The surface this binder covers is a patch of helices and neighbouring loops on a HigA-family addiction module antidote protein from Pseudomonadota. The binder is a nanobody, numbered sequentially along its chain rather than by an antibody scheme. All structures and binding outcomes here are computed predictions, and none comes from an assay.

Target sequence: MMHNPPHPGELLRDEVIGALDLSVTEAASRLAMSRVALSRVLNGKAGISPDLAVRLEQAGASTARAWLAMQANYDLWCAMQHKQPPVRRLQDATDETGTADAYGHA

Starting nanobody: QVQLVQSGGGLVQAGGSLRLSCAASVRILSINPMGWYRQAPGKQRELVADILFASYTNYADSGKGRFTISRDNAKNTVYLQMNRLKPEDTAVYYCHADLGARRGGEAWGQGTQVTVSS

In silico complex, binder last:
């Protein structure tokens, strides 16, 4: 998994909309969404929804799966940066290797 | 119809390096994923690395830290630099592009054999 991945809205802003020299207003119109909703995505205040990912593919901007994968990578990275409460294993450590305890912070 | 033409494979000793190249017959926008898969005998084809835009990269754990994917948009070419090669890296390597349904879906290269001797 990519280290410190960018928010996918930044890539949409810079590598698609900016590269095409489109205004946010025009891009939002073509994507059938409000300017405010698109602006939130471009500024990292909202994620790329499955609906938006499908529209991006239909509009010729990559594939829906690529956008959703980038969003998942970002979300997972952010979750890994948070301190989580203590969790217990869901499965007992009874396997013959016994090594599960040796890797408790992987 | 997009054609992906590969080059750069071959036989190399363990610890050595190879660079794979994959050129597209037409311009593939940097916004579409391109990458490399590999298939060893008796195994399923697996992702090695992919790239989106200039530098949004993903690597399989098996090659992480040893393999580097890159692209040159002016040449419509994607590269896989493979360093510190191991015998278990022996496989046929396939270039891949995901063009979305609007552009015909996925395209695959012809395959390039990489053989790493011990």
């Amino acid at each position: 998994m990519m280290h410190n991945p960018p928010h996918p809205g930044e890539l949409l802003r810079d590598e698609v909309i900016g590269a095409l020299d489109l205004s946010v207003t025009e891009a939002a119109s073509r994507l059938a969404m409000s300017r405010v909703a698109l602006s939130r995505v471009l500024n990292g205040k909202a994620g790329i929804s499955p609906d938006l990912a499908v529209r991006l593919e239909q509009a010729g901007a990559s594939t829906a799966r690529a956008w959703l994968a980038m969003q998942a990578n970002y979300d997972l990275w952010c979750a890994m940066q948070h301190k989580q409460p203590p969790v217990r294993r869901l499965q007992d450590a009874t396997d013959e290797t016994g090594t599960a305890d040796a890797y408790g912070h992987a | 119809q997009v054609q992906l033409v590969q080059s750069g494979g071959g036989l190399v000793q363990a610890g050595g390096s190879l660079r794979l190249s994959c050129a597209a017959s037409v311009r593939i926008l940097s916004i579409n994923p391109m990458g490399w898969y590999r298939q060893a005998p008796g195994k399923q084809r697996e992702l090695v690395a992919d790239i989106l835009f200039a530098s949004y990269t993903n690597y399989a754990d098996s090659g992480k830290g040893r393999f580097t994917i890159s692209r040159d948009n002016a040449k419509n070419t994607v590269y896989l630099q493979m360093n510190r090669l191991k015998p278990e890296d022996t496989a046929v390597y396939y270039c891949h592009a995901d063009l979305g349904a609007r552009r015909g879906g996925e395209a695959w290269g012809q395959g390039t054999q990489v053989t790493v001797s011990s």

In the starting model, the binder's CDR2 lies across a largely nonpolar area: F53 touches target L11, E15, W67 and M70, L52 touches target M70, and Y56 rests against target M2, P6, L11 and M70 while hydrogen-bonding to N73. CDR1 meets target A61 and S62, and CDR3 reaches target E57, Q58 and T63. Each round mutates the running best, initially this starting design, and is compared with it.

Applied to this binder, Y56N is predicted to be neutral for binding. The small asparagine keeps the contact with target M2 and the hydrogen bond to N73, but gives up P6, L11 and M70. New CDR1 contacts, including a hydrogen bond from binder S30 to target E15, may compensate. The starting design stays.

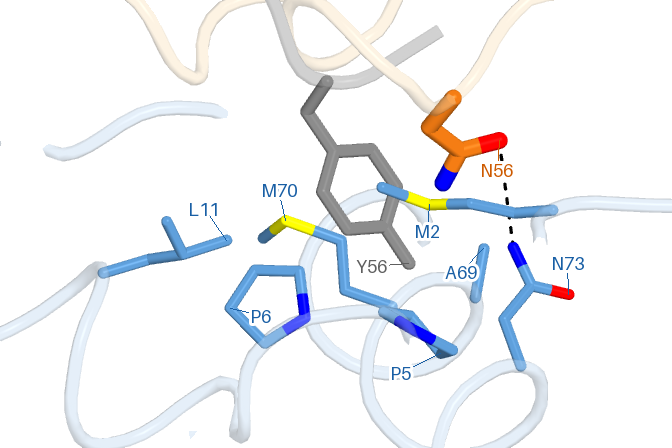
Y56N near target M2, P6, L11, M70 and N73, with the old side chain in gray, the new one in orange and target residues in blue. In every panel, a dashed line is a polar contact in that particular model; a bond that most other predictions lack is treated as absent in the text.

With L52R, the binder may well bind less avidly, according to the prediction. The CDR2 leucine sits against target M70, whereas the arginine variant cannot be placed reliably on the target. A long, charged side chain probably suits this methionine surface poorly, and leucine is kept.

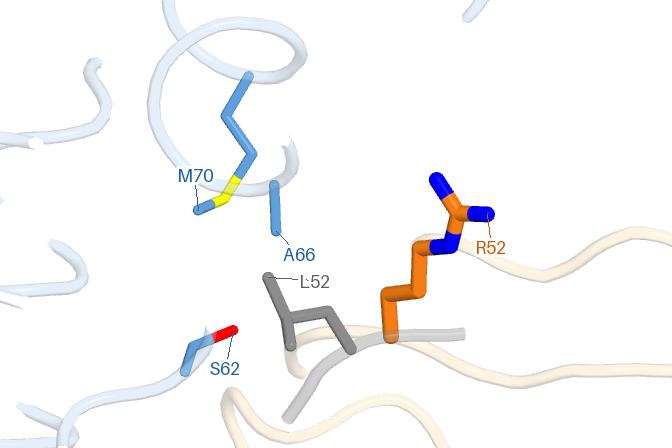
L52R beside target S62, A66 and M70.

With F53E/G100S in place, predicted binding falls. Binder F53 normally lies among target L11, E15, W67 and M70, while G100 in CDR3 only grazes target E57 and T63. The variant has no dependable binding geometry. Putting a carboxylate into a greasy site beside another glutamate is a plausible cause, though the two mutations are not separated. Neither is kept.

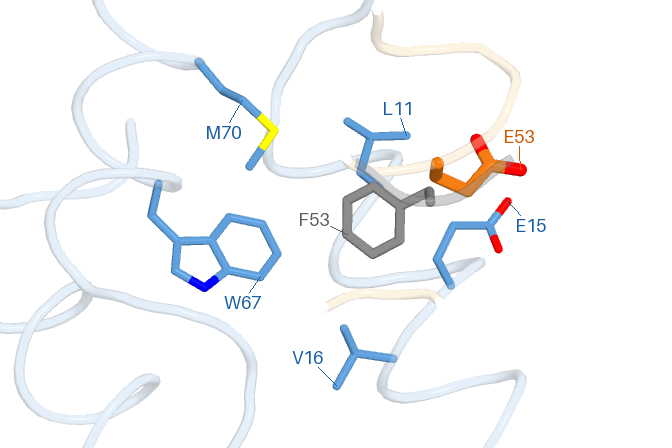
F53E, laid onto the earlier design's pose, with target L11, E15, V16, W67 and M70.

Once Y56F is in the sequence, affinity is expected to be lower. Phenylalanine retains the ring but lacks the hydroxyl that can hydrogen-bond to target N73. Losing that bond may matter in this background, but the modelled complex is too uncertain to show what the ring does. Tyrosine stays.

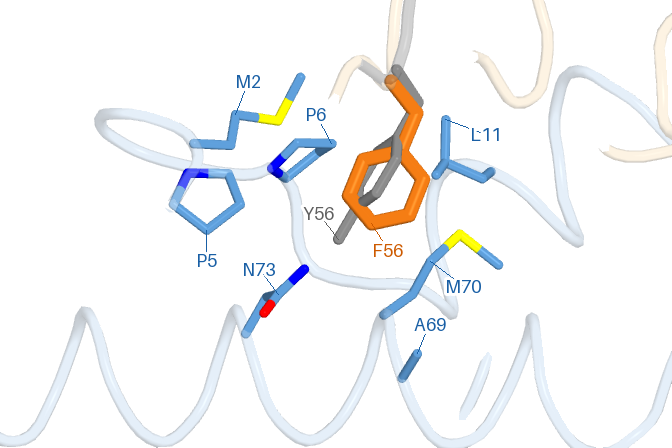
Y56F, laid onto the earlier design's pose, with target M2, P6, L11, M70 and N73.

Taken alone, the I31N variant is predicted to bind more tightly than the running best. This CDR1 position keeps its backbone hydrogen bond to target S62 and loses its contact with A61. Binder L29 now meets target G60, L52 reaches target A66, and D98 gains a hydrogen bond to target T63, although R102 loses its bond to the target Q58 backbone. The polar residue may let the loops settle more favorably. I31N is carried forward.

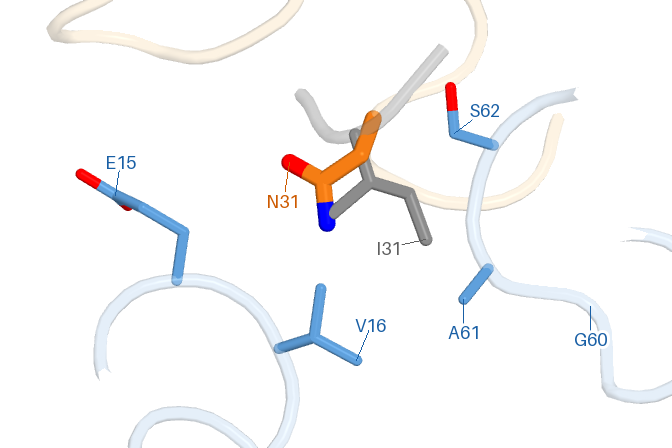
I31N with target E15, V16, G60, A61 and S62.

N32D is predicted to be neutral for binding the target. The CDR1 asparagine only brushes target S62 and T63, and aspartate makes no lasting contact. Binder P33 gains target T63 and R102 regains its bond to target Q58, while the L29 contact and D98 hydrogen bond disappear. These shifts seem to cancel, and N32 remains.

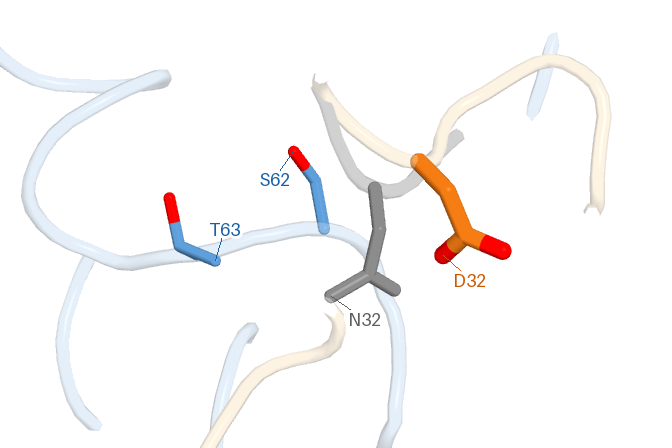
N32D near target S62 and T63.

With F53L/Y56F, the model suggests the binder may well bind just as before. Leucine covers the same target L11, E15, W67 and M70 as F53 did. F56 keeps the tyrosine's nonpolar contacts but loses the bond to target N73, and binder L52 gains a backbone hydrogen bond to target S62. Y56F thus appears tolerated in this company, though whether L53, N31 or both allow it is unresolved. The pair is not adopted.

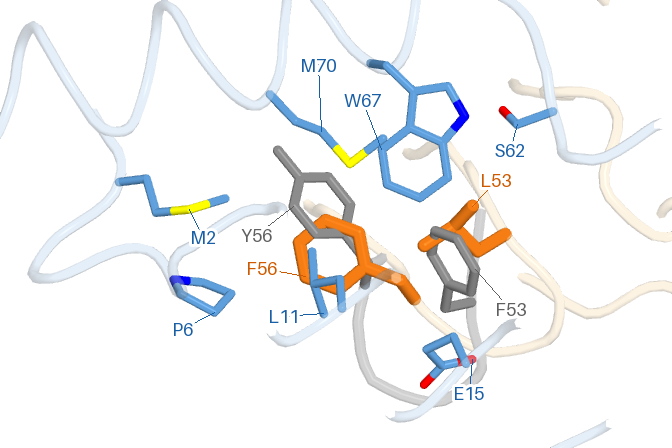
F53L/Y56F with target M2, P6, L11, E15, W67 and M70.

With L29F/D98S in place, computed binding falls. Binder L29 rests on target G60, which the phenylalanine scarcely reaches. In CDR3, D98 both contacts and hydrogen-bonds to target T63, while the shorter serine only skims it. Either loss could be responsible, and extra contacts from binder N31 to target A61 and S62 apparently do not make up the difference. Both mutations are dropped.

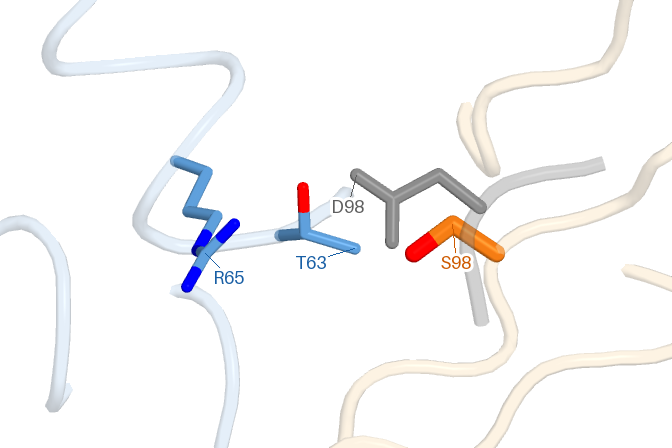
D98S near target T63 and R65.

Once N31I/Y56K is in the sequence, predicted affinity is far lower. Before the change, N31 bonds through its backbone to target S62 and Y56 spans target M2, P6, L11 and M70; afterwards, no trustworthy complex emerges. The pair undoes the earlier gain and puts a charge on a nonpolar surface, and both may contribute. The running best is unchanged.

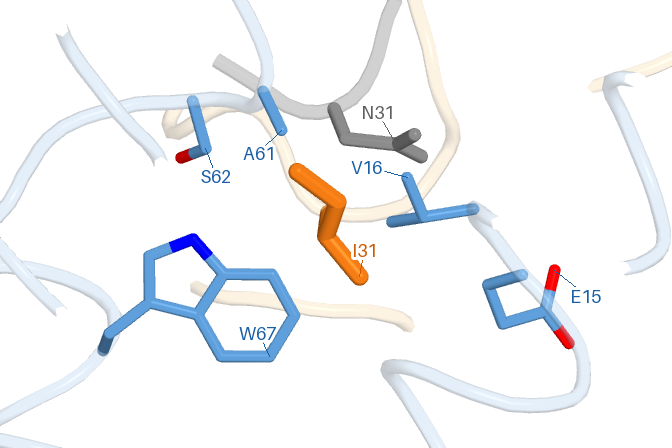
N31I with target E15, V16, A61, S62 and W67.

On its own, the S55P variant is expected to bind less tightly than the running best. This CDR2 serine hydrogen-bonds to target E15, whereas proline leans against target M2 and P6. Neighbouring binder Y56 trades its bond to target N73 for one to the P6 backbone, and D98 loses its bond to target T63. The rigid proline probably reshapes the loop unfavorably, and it is rejected.

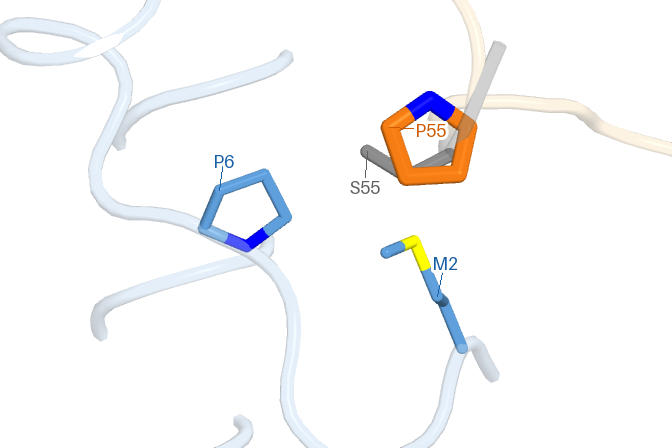
S55P with target M2 and P6, the old binder laid onto the new pose.

Applied to the same position, S55N is predicted to be neutral. Asparagine also loses the bond to target E15 and merely brushes M2, while binder R102 recovers its bond to the target Q58 backbone. The serine's hydrogen bond therefore looks dispensable, and its loss alone is unlikely to explain the proline result. Serine stays.

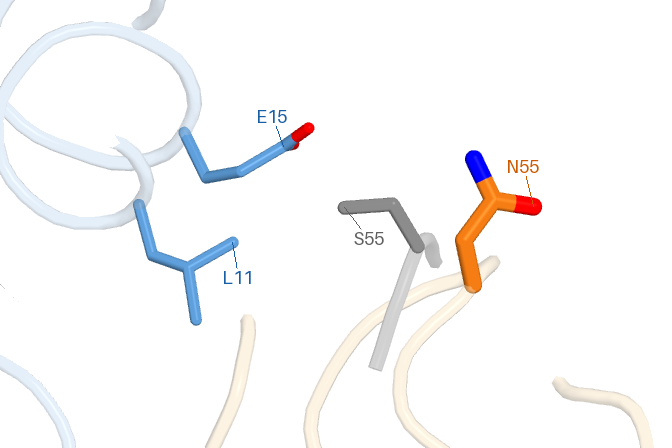
S55N near target L11 and E15.

With N32L/S55H, the binder is expected to bind about as avidly as before. Leucine turns a glancing contact with target S62 into a firmer one, while histidine gives up the bond to target E15 and only skims M2 and E15. Binder P33 gains target T63 as L29 leaves target G60. Both mutated positions seem fairly permissive, but neither change is retained.

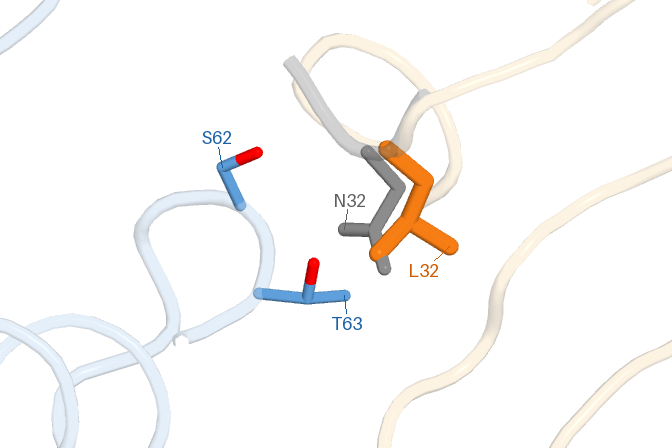
N32L beside target S62 and T63.

With L52I in place, predicted binding rises. Isoleucine touches target A66 and M70 just as leucine does, and binder L29 loses its contact with target G60, so the contacts do not explain the gain. Branching closer to the backbone may improve the fit or steady CDR2. L52I joins I31N in the running best.

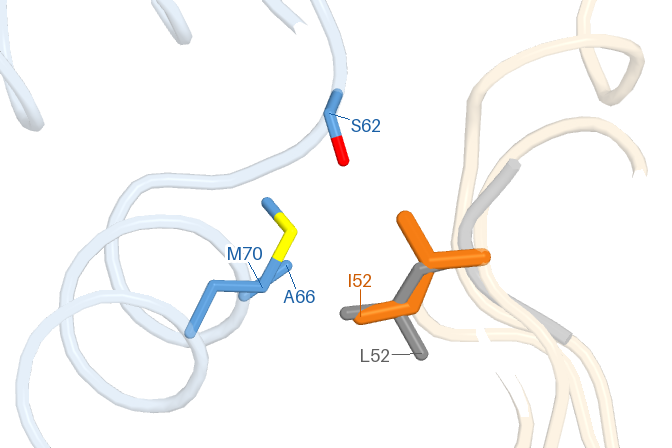
L52I with target S62, A66 and M70.

Once Y56N is introduced into this newer sequence, affinity is predicted to be far lower. The tyrosine still covers target M2, P6, L11 and M70 and bonds to N73, but this time the asparagine variant finds no convincing position on the target. The same mutation was neutral at the start, so with N31 and I52 present the binder may rely more on the ring. Y56 is kept.

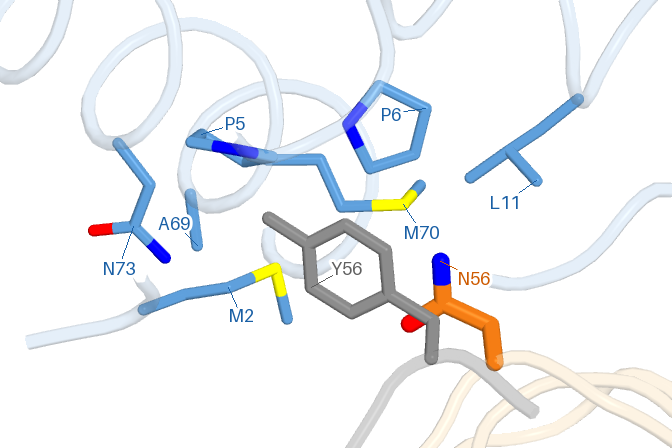
Y56N with target M2, P6, L11, M70 and N73.

The I52L/T57I variant may well bind as tightly as the running best, by the model's estimate. Leucine keeps target A66 and M70, and CDR2 position 57 only grazes target M2 with either side chain. Binder N31 gains contact with target S62, and S55 bonds to target E15. Since leucine was the less favored residue at 52, T57I may be offsetting the reversion, though this is uncertain. The pair is set aside.

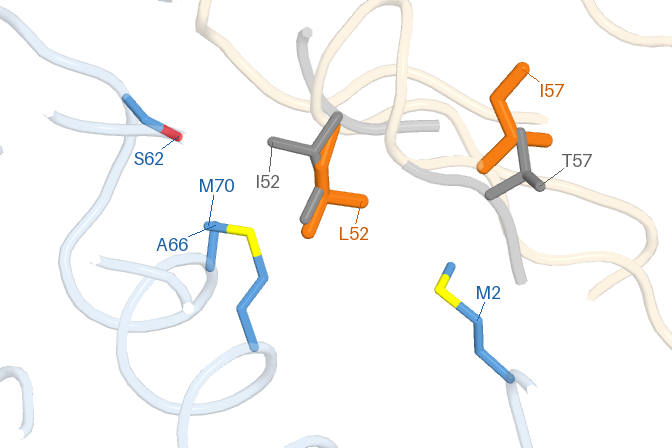
I52L/T57I with target M2, S62, A66 and M70.

Applied to this binder, D98T is predicted to be detrimental to binding. Threonine loses the aspartate's hydrogen bond to target T63 and hardly reaches that residue, much as serine did. Here the mutation stands alone, supporting the inference that the carboxylate's reach and hydrogen-bond acceptance suit this site. D98 stays.

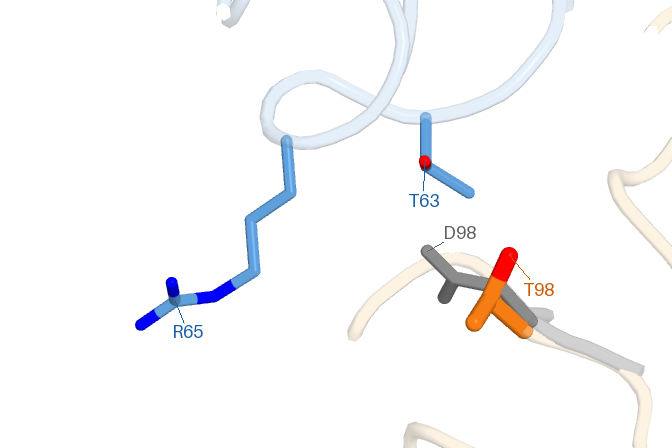
D98T near target T63 and R65.

With A54P/R102S, the binder is modelled to bind more avidly. In CDR2, alanine has no persistent target contact and proline just brushes target E15. In CDR3, arginine only skims target E57 and Q58, whereas serine hydrogen-bonds to E57 through both backbone and side chain. Binder I52 loses target A66. The new bonds, a stiffer CDR2 or both could account for the gain, and both mutations are carried forward.

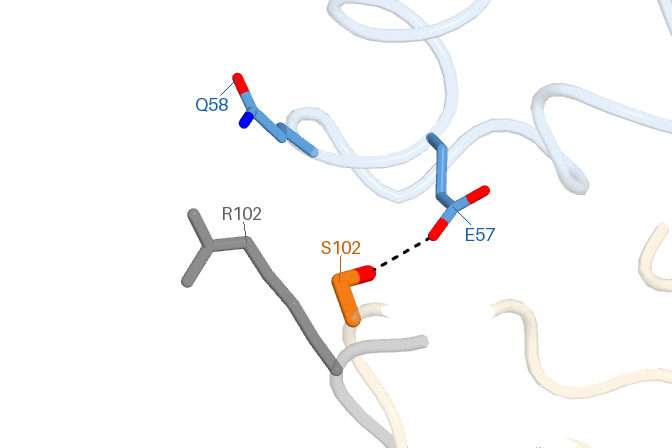
R102S with target E57 and Q58.

With D98Y/R103K in place, computed binding falls. Tyrosine lies against target T63 and R65 but loses the hydrogen bond to T63. Binder R103 lightly touches target E57 and G60, lysine keeps no regular contact, and S102 loses its backbone bond to target E57. The result fits a preference for aspartate at 98, although R103K may share the blame. Neither is adopted.

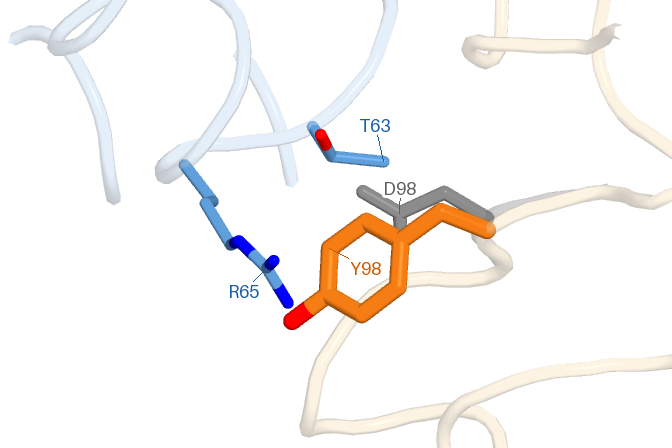
D98Y beside target T63 and R65.

Once I28L/T57I is in the sequence, affinity is expected to be higher. Position 28 in CDR1 has no stable target contact before or after, and position 57 still only grazes target M2. Nearby, however, binder L29 now meets target E57, and S30 forms backbone-to-backbone hydrogen bonds with target G60 and S62, while S102 loses its backbone bond to target E57. The effect is probably indirect, through the seating of CDR1, and cannot be assigned to either mutation. Both are kept.

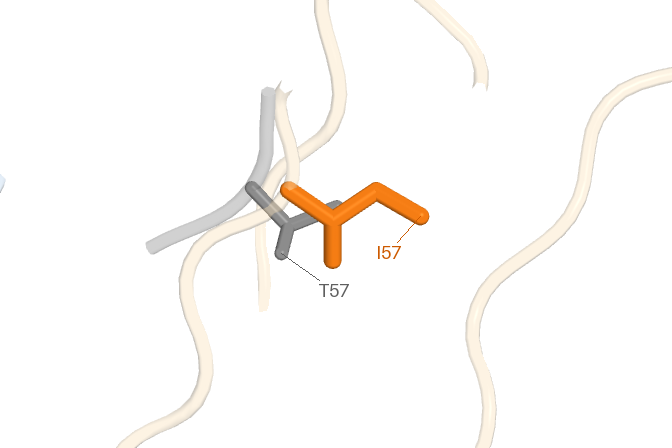
T57I, with no target residue close enough to be drawn.

The best design overall carries I28L/I31N/L52I/A54P/T57I/R102S. It is predicted to bind far better than the starting nanobody, and its interface is modelled with confidence.

Final sequence: QVQLVQSGGGLVQAGGSLRLSCAASVRLLSNNPMGWYRQAPGKQRELVADIIFPSYINYADSGKGRFTISRDNAKNTVYLQMNRLKPEDTAVYYCHADLGASRGGEAWGQGTQVTVSS

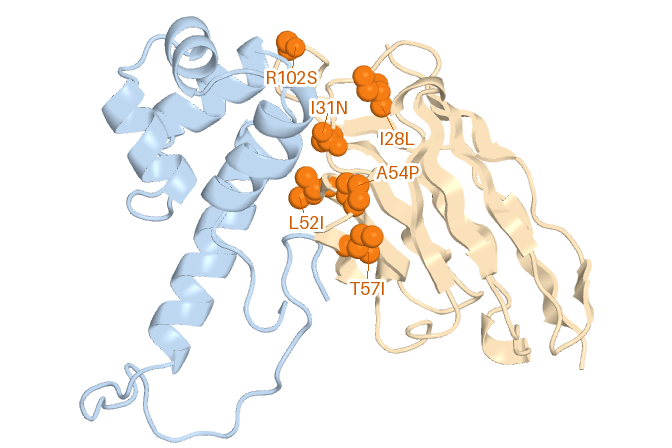
The whole final complex, with the target in pale blue, the binder in pale orange and side chains that differ from the start as orange spheres.

For this target, the predictions favor a nonpolar CDR2 core. Binder position 52 does best with isoleucine against target M70. Position 53 suits a sizeable hydrophobe, with phenylalanine covering target L11, E15, V16, W67 and M70, and leucine tolerated in one combination. Tyrosine is the most dependable choice at 56, covering target M2, P6, L11 and M70 while bonding to N73; its replacements are neutral at best and depend on the background.

Around that core, the predictions favor CDR1 lying close along the target's G60 to T63 loop, with backbone hydrogen bonds from binder S30 and N31 and nonpolar contacts from L29 and P33. In CDR3, they favor aspartate at 98 for target T63, with binder A101 bonding through its backbone to target E57. Serine at 102 and the changes at 28, 54 and 57 are supported only as pairs, while positions 32 and 55 allow some variety. The changes to avoid are proline at 55, replacement of D98, and charged side chains at 52, 53 or 56, since every variant carrying one of these is predicted to bind less well.